Scientist: The target is a DUF1788 domain-containing protein: MARADQLLASYRRHVSLTPRTNLPLSQRVWFIVYPPEDERRMVNRIPEFEIATREHGLRWHHLDLKGAFADWIDTFDPDERDACLAEPAIVEDYADPGLLDYLGERLRTAMTAVPPQIATTTVFAVSGLMDLYDFAHVSGVLETLEADRLPGILALFFPGDREGNTYRFLGARTGWNYLATPILTEG

The starting minibinder is: MKIDVEKLTKTIYKLARSGEVKEAFELFEKYYEELIKFFSKNPEFRGYKLLLNYIFQEDIRNQ

Predicted structure:
Amino acid sequence: MARADQLLASYRRHVSLTPRTNLPLSQRVWFIVYPPEDERRMVNRIPEFEIATREHGLRWHHLDLKGAFADWIDTFDPDERDACLAEPAIVEDYADPGLLDYLGERLRTAMTAVPPQIATTTVFAVSGLMDLYDFAHVSGVLETLEADRLPGILALFFPGDREGNTYRFLGARTGWNYLATPILTEG
Amino acid sequence: MKIDVEKLTKTIYKLARSGEVKEAFELFEKYYEELIKFFSKNPEFRGYKLLLNYIFQEDIRNQ
């Protein structure tokens, strides 16, 4: 039994119980949490999460960040890009706020393209977070999106782990305390 | 027998940077799960993951 099957079952159960009115912000942000090594298996199974969502009367809008980092690197001055390619560790110096701003604008543009009346019953499903460097980028993107008052439900395919309200992205030693709805494999 | 994933990462990156992108990609795919787990636990090497993805993506784009 793949971990993805258990996670889908948990997601389907969650979506079946989701009220369509008066959700507080923490209940409109969903973390679908899985070990980073499962990323490809999860990406291949995302259409099944869409089916489960639509079966329960919610709309689905997939926001895939795969390739966004390559697009961001392509915005660099050639000398800067060459420097990063020569010493990969320095890419961190460009990522805050450059990558954060880039990703935030990309996600915001995609979500605001959906009419508000439709957005309120839409799950905006974000994948491709594996390419983010650390949890600071995830938390920064979320804070930016919250400031814009999320137009619907934001569901993150989150490679990492959770302990209580603390989320660790990609096995990071430093966790991020965030009030969201975790969707986890069940014991 | 455990593989030395740090050495593997540097080998893959060296191949990618030297223009041997197909060979780098084949090694990355062969050890994908081990590499992703390594990057997850070793933040100082995550720049390699990012730039390998960039090199692989650019190789596809230029075909």

All structures and effects on binding here are computed predictions, not measurements.

In the binder, Y13 on helix 1 hydrogen-bonds to the target's L85 backbone and rests against P88, while E44 on helix 3 has no lasting contact. Tell me whether Y13H/E44Y affects binding.

Colleague: It seems to: predicted binding weakens greatly. H13 keeps both interactions and Y44 only grazes target A89, so the contacts don't explain the drop. The starting design remains our reference.

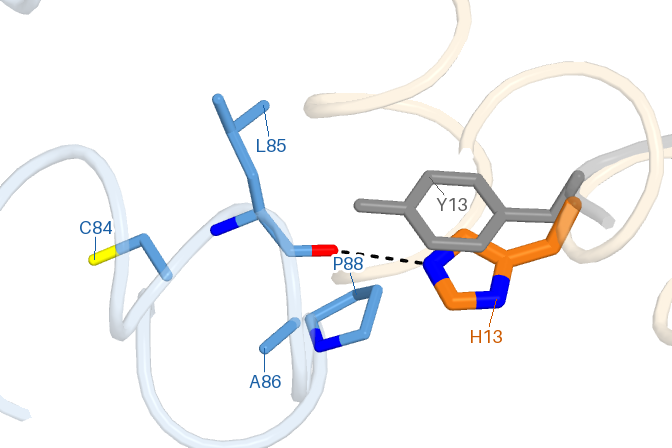
Y13H near target L85 and P88, with the old side chain gray, the new one orange and target residues blue. The close-ups each come from a single predicted structure, whose polar contacts are dashed; only those that persist from model to model count as bonds in the text.

Scientist: On binder helix 2, Y32 touches target R40, and I36 touches P36 and M130. On helix 3, L51 meets target C84, L85 and P88. Is weaker binding expected from Y32F/I36M/L51M?

Colleague: No; better binding is predicted. Keeping those partners, F32 adds target E39 and M130, M36 adds E37, and M51 adds F69 and V91. Flexible methionines and a less polar ring may fit the surface more closely, though their contributions can't be separated. This variant becomes the reference.

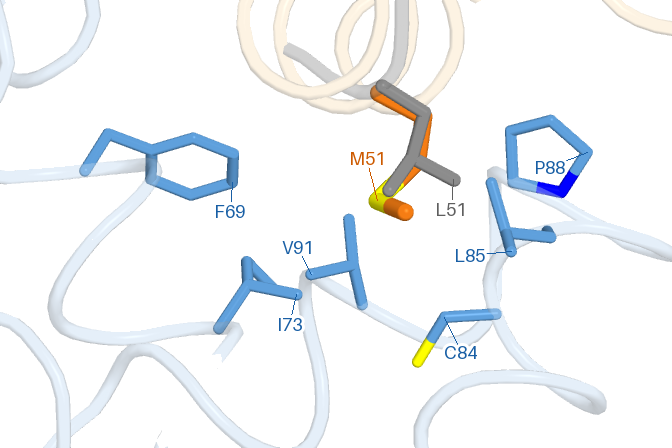
L51M among target F69, C84, L85, P88 and V91.

Scientist: On binder helix 3, Q57 touches target A70, and E58 lies near target D74. Any binding penalty from Q57E/E58K?

Colleague: None; the prediction is a bonus. K58 forms a salt bridge with target D74, and E57 touches G67 as well as A70. Turning repulsion between two acids into attraction is a plausible reason, although E57 may contribute. Both substitutions join the reference.

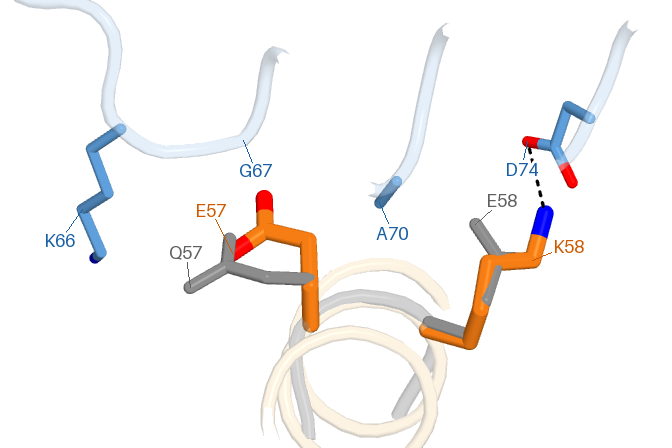
Q57E/E58K beside target G67, A70 and D74.

Scientist: Binder K37 lies against target E37, and binder E57 against G67 and A70. Does K37I/E57I sacrifice binding strength?

Colleague: Yes, predicted strength is sacrificed. I37 still meets target E37, while I57 trades G67 for K66, and binder M51 and Y54 lose target F69. Branched hydrophobic side chains may suit these polar surroundings poorly.

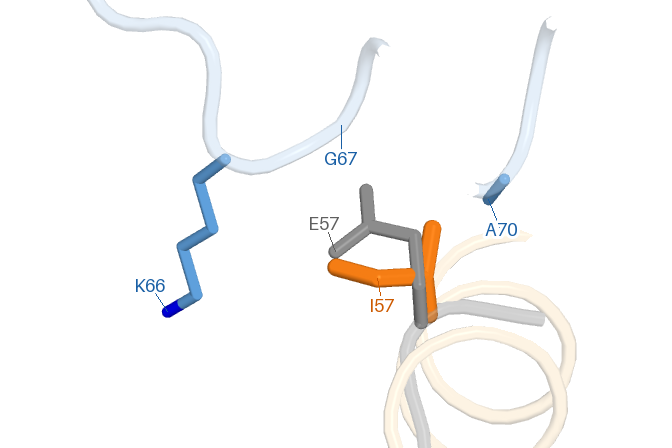
E57I near target K66, G67 and A70.

Scientist: Binder F28 only brushes target R40, as S40 does target P36 and Y133, and G47 does target P88, A89 and V91. Tell me whether F28Y/S40K/G47P affects binding.

Colleague: It seems to: modelled binding weakens. Y28 loses its contact, although K40 pairs with target D161 and P47 settles against P88, A89 and E92. Proline might strain helix 3, but the contacts identify no clear cause.

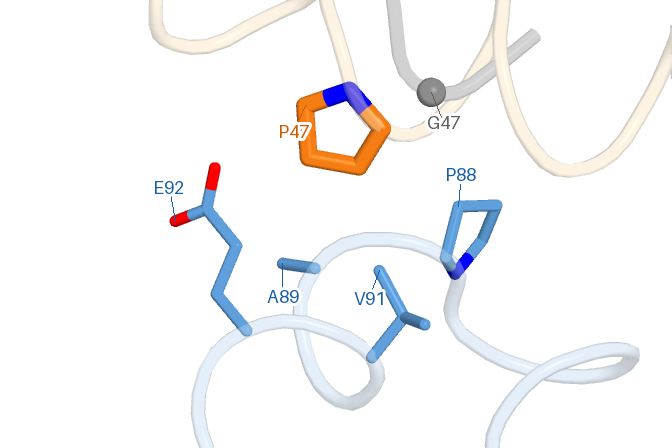
G47P beside target P88, A89, V91 and E92.

Scientist: Back in the reference, K37 touches target E37, and S40 skims target P36 and Y133. Would the K37I/S40K variant be expected to bind less well?

Colleague: Yes, weaker binding is predicted. I37 keeps its contact, and K40 meets target P36 and forms a salt bridge with E37. Moving the positive charge along the helix apparently doesn't compensate for replacing the original pair.

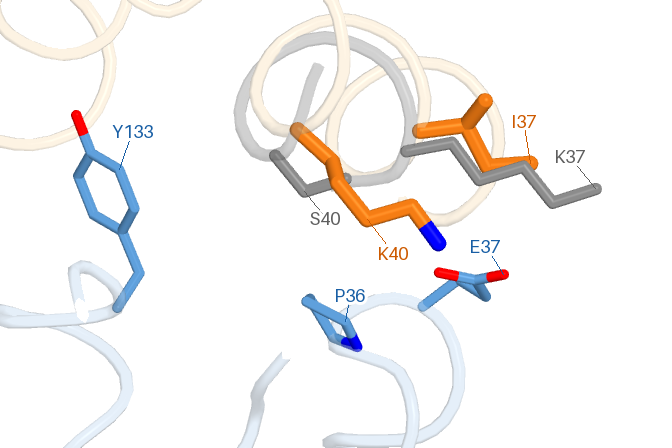
K37I/S40K near target P36, E37 and Y133.

Scientist: Binder F28 grazes target R40, while F32 nestles against target E39, R40 and M130. Any binding penalty from F28L/F32M?

Colleague: Yes, a large predicted penalty. Neither new residue holds a contact, and binder E33 loses its salt bridge to target R41. The aromatic rings probably help seat helix 2, so removing them unsettles their neighbours too.

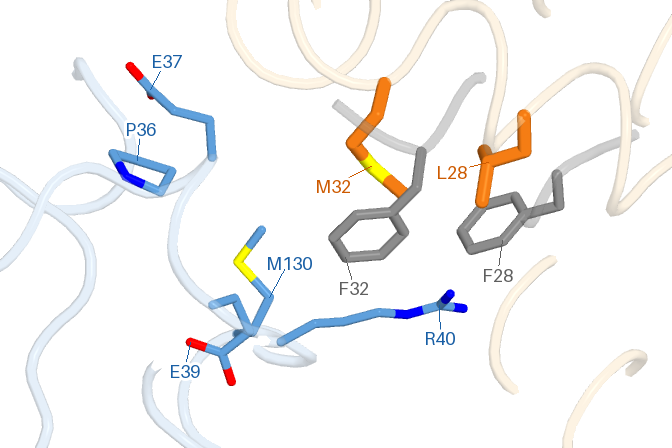
F28L/F32M with target E39, R40 and M130.

Scientist: Binder E29 and E33 form salt bridges with target R40 and R41, respectively. Does E29M/E33K sacrifice binding strength?

Colleague: Yes, computed strength falls. Both bridges disappear, leaving M29 just brushing target R40 and K33 brushing E37. The two arginines likely favor acidic partners, and a lysine may be repelled there.

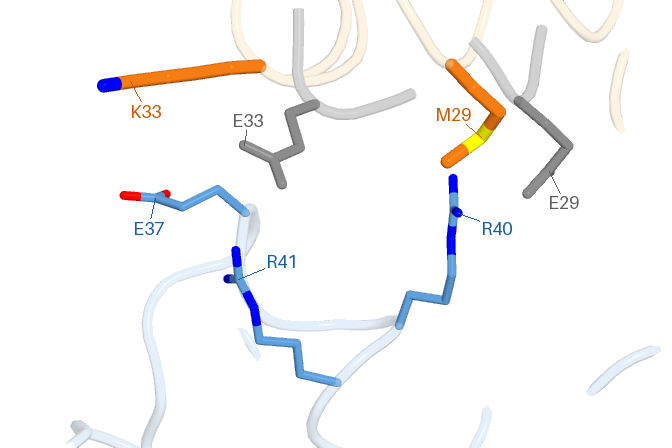
E29M/E33K facing target E37, R40 and R41.

Scientist: Binder K49 hydrogen-bonds to the target's M130 backbone, and E57 touches target G67 and A70. Tell me whether K49Y/E57Q affects binding.

Colleague: It seems to: predicted binding weakens. Y49 lies against target M130 and D131 without that hydrogen bond, while Q57 keeps the same partners. Losing a lysine near acidic D131 may be the cost, but the charge also changes at binder position 57.

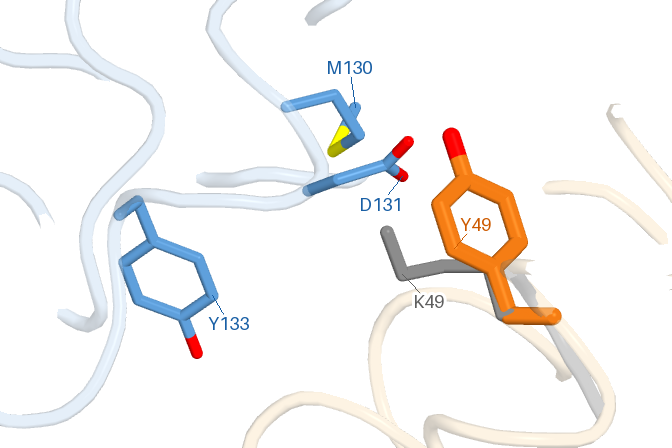
K49Y beside target M130, D131 and Y133.

Scientist: Binder E29 pairs with target R40, F32 covers target E39, R40 and M130, and R46 on helix 3 pairs with target D134. Would weaker binding be expected from E29N/F32H/R46L?

Colleague: Yes, much weaker binding is predicted. N29 hardly reaches target R40, H32 has no stable partner, and L46 touches D134 but cannot pair with its charge. Losses of charge pairing and ring packing probably add up.

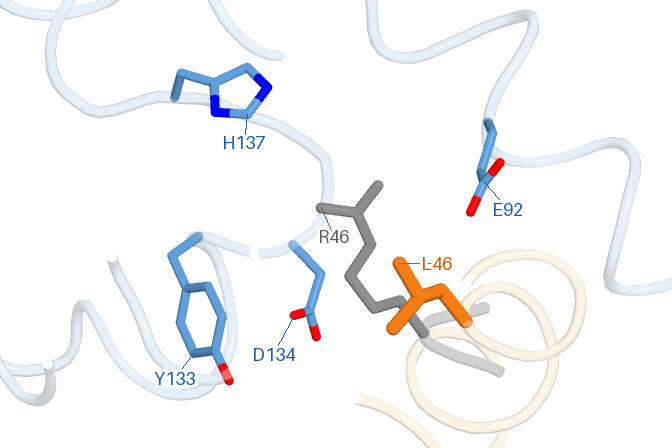
R46L near target Y133, D134 and H137.

Scientist: Binder F28 lightly contacts target R40, while E33 touches target E37 and bridges to R41. Any binding penalty from F28M/E33S?

Colleague: Yes, a penalty is predicted. Neither replacement stays in contact, and binder M36 loses target P36 and E37. Serine is short and uncharged, so helix 2 may lose an anchor, though the missing ring at position 28 could also matter.

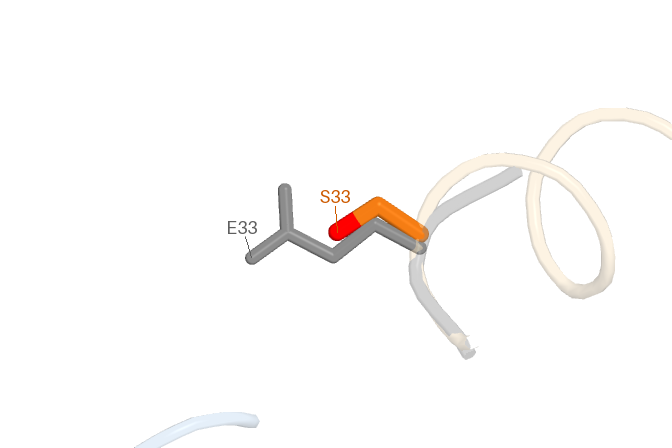
E33S, with the old binder laid onto the new pose and no target residue close enough to draw.

Scientist: Binder R17 on helix 1 leans on target L85, and N53 on helix 3 hydrogen-bonds to target D131. Does R17M/N53L sacrifice binding strength?

Colleague: No, predicted strength is about preserved. M17 still meets target L85, and L53 lies against M130 and D131. That packing may offset the lost hydrogen bond and the salt bridge that binder R46 no longer makes with target D134. Without a gain, the reference stays unchanged.

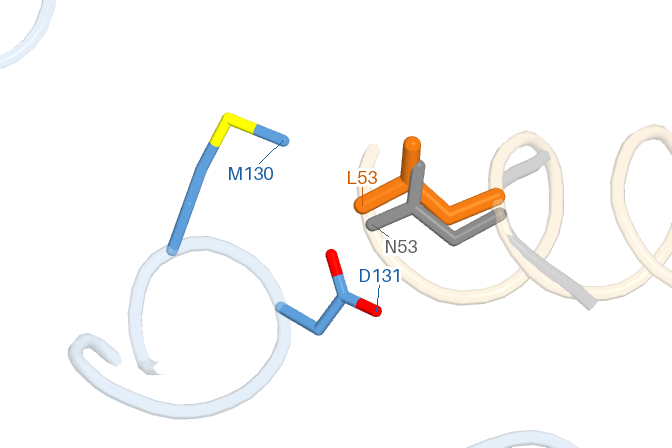
N53L beside target M130 and D131.

Scientist: Binder G47 skims target P88, A89 and V91, while R61 hydrogen-bonds to the target's G67 backbone and bridges to D71. Tell me whether G47Y/R61K affects binding.

Colleague: It seems to: modelled binding weakens sharply. Y47 makes fuller contact with its patch and hydrogen-bonds to target E92, but K61 scarcely reaches D71 and D74. Arginine's length and multiple hydrogen-bond donors may matter beyond its charge, or tyrosine's bulk may shift the helix.

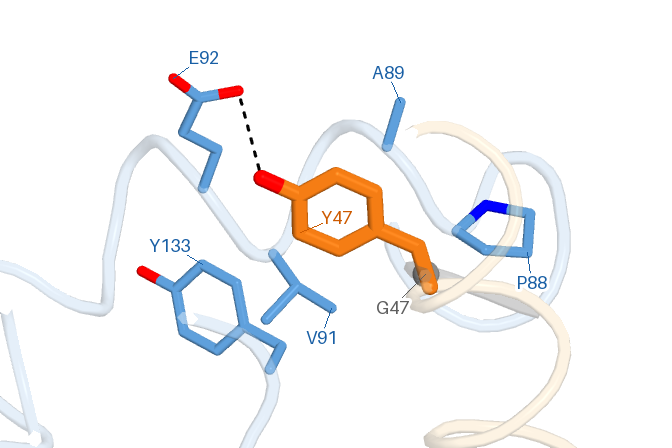
G47Y among target P88, A89, V91 and E92.

Scientist: Binder K58 pairs with target D74, and R61 holds target G67 and D71. Is the K58Y/R61H variant predicted to bind less well than the reference?

Colleague: Yes, far weaker binding is expected. Neither ring keeps a target contact. This acidic patch seems to need long, positively charged side chains, whereas tyrosine is neutral and histidine mostly so.

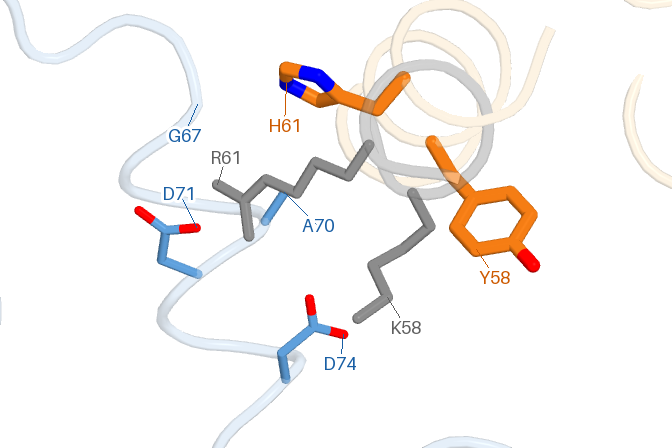
K58Y/R61H with target G67, D71 and D74.

Scientist: Binder K49 and N53 hydrogen-bond to the target's M130 backbone and to D131, respectively. Any binding penalty from K49Y/N53L?

Colleague: Yes, a computed penalty. Y49 keeps the backbone bond this time, L53 touches target D131 without bonding, and binder R46 loses its salt bridge. Since N53L is tolerated alongside R17M, suspicion falls on K49Y, perhaps through its lost charge.

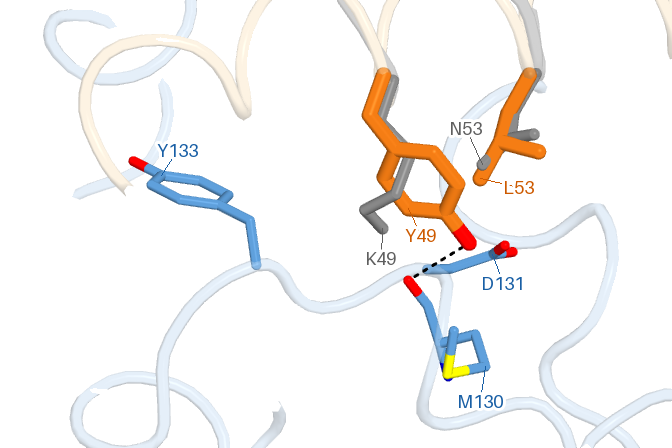
K49Y/N53L near target M130, D131 and Y133.

Scientist: The reference has those two hydrogen bonds, plus F32 against target E39, R40 and M130. Does F32Y/K49Y/N53L sacrifice binding strength?

Colleague: Yes, strength is expected to drop. Y32 retains only target R40, Y49 touches M130 and Y133, and L53 touches D131. The added hydroxyl may hinder the fit at position 32, but K49Y/N53L is already unfavorable without it.

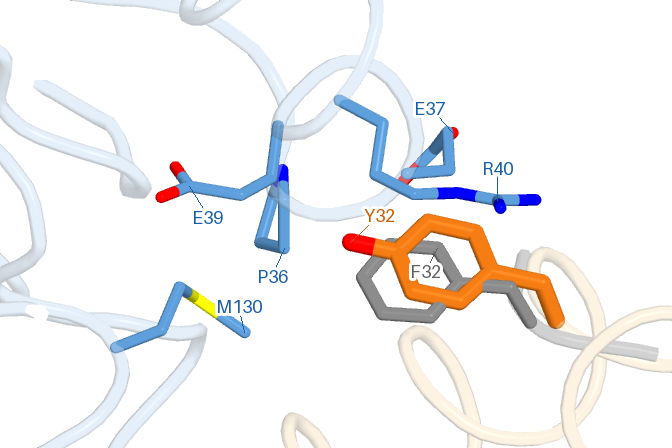
F32Y beside target E39, R40 and M130.

Scientist: Binder F39 on helix 2 has no regular target partner, N53 bonds to target D131, and K58 pairs with target D74. Tell me whether F39Y/N53L/K58L affects binding.

Colleague: It seems to: predicted binding weakens. Y39 remains out of contact, L53 meets target F69 and D131, and L58 merely grazes D74. The lost salt bridge is a likely contributor, consistent with the other variants at position 58.

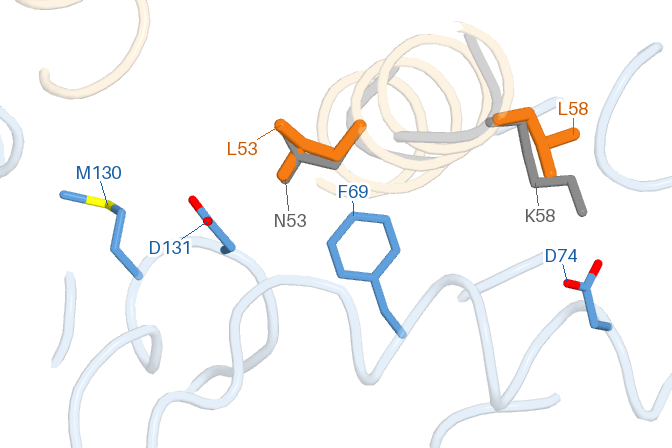
N53L/K58L with target F69, D74 and D131.

Scientist: Binder Y13 engages target L85 and P88, M36 covers target P36, E37 and M130, and R46 bridges to target D134. Is weaker binding expected from Y13G/M36V/R46S?

Colleague: Yes, a large loss is predicted. G13 loses both contacts, V36 no longer reaches target M130, and S46 touches Y133 instead of D134. Shorter side chains probably remove support on all three helices, and glycine may also loosen helix 1.

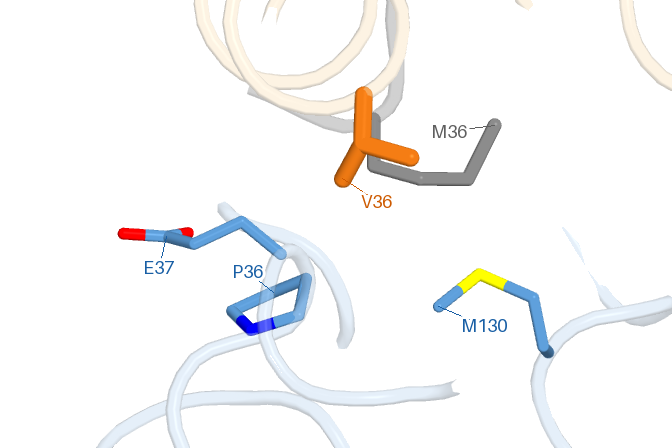
M36V near target P36, E37 and M130.

Scientist: Which design comes out best overall?

Colleague: The one carrying Y32F/I36M/L51M/Q57E/E58K. It is predicted to bind far better than the start, with a confidently modelled interface. Its sequence is: MKIDVEKLTKTIYKLARSGEVKEAFELFEKYFEELMKFFSKNPEFRGYKLMLNYIFEKDIRNQ

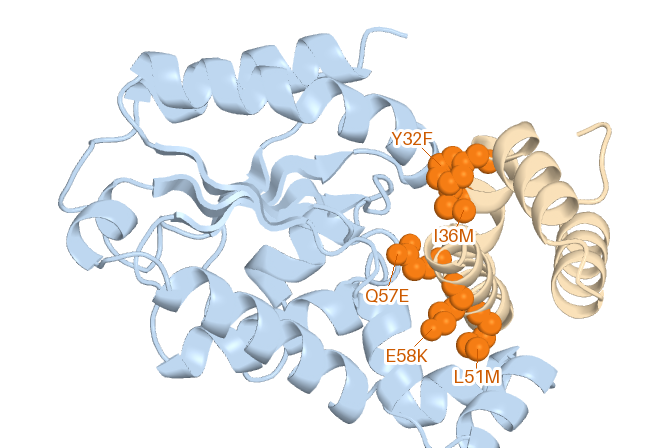
The whole final complex, with the target pale blue, the binder pale orange and side chains that differ from the start as orange spheres.

Scientist: What does this target want from a binder?

Colleague: The predictions favor close hydrophobic packing bordered by matched charges, though every variant changes several residues, so individual roles are inferred. Binder L50, M51, Y54 and I55 cover the target patch around F69, L85 and V91, with Y13 alongside. On helix 2, the favored combination is phenylalanine at 32 and methionine at 36, both reaching target M130.

Around that packing, the predictions favor acids at binder 29 and 33 facing target R40 and R41, lysine at 58 facing target D74, and arginine at 61 facing target D71. Lysine also appears preferable to tyrosine at binder 49, while 17 and 53 tolerate hydrophobic replacements together.

They disfavor removing the helix 2 rings, shortening interface side chains, and stripping the charges at 29, 33, 58 and 61. Extra contacts from larger residues at binder 40 or 47 bring no predicted gain in the combinations tried.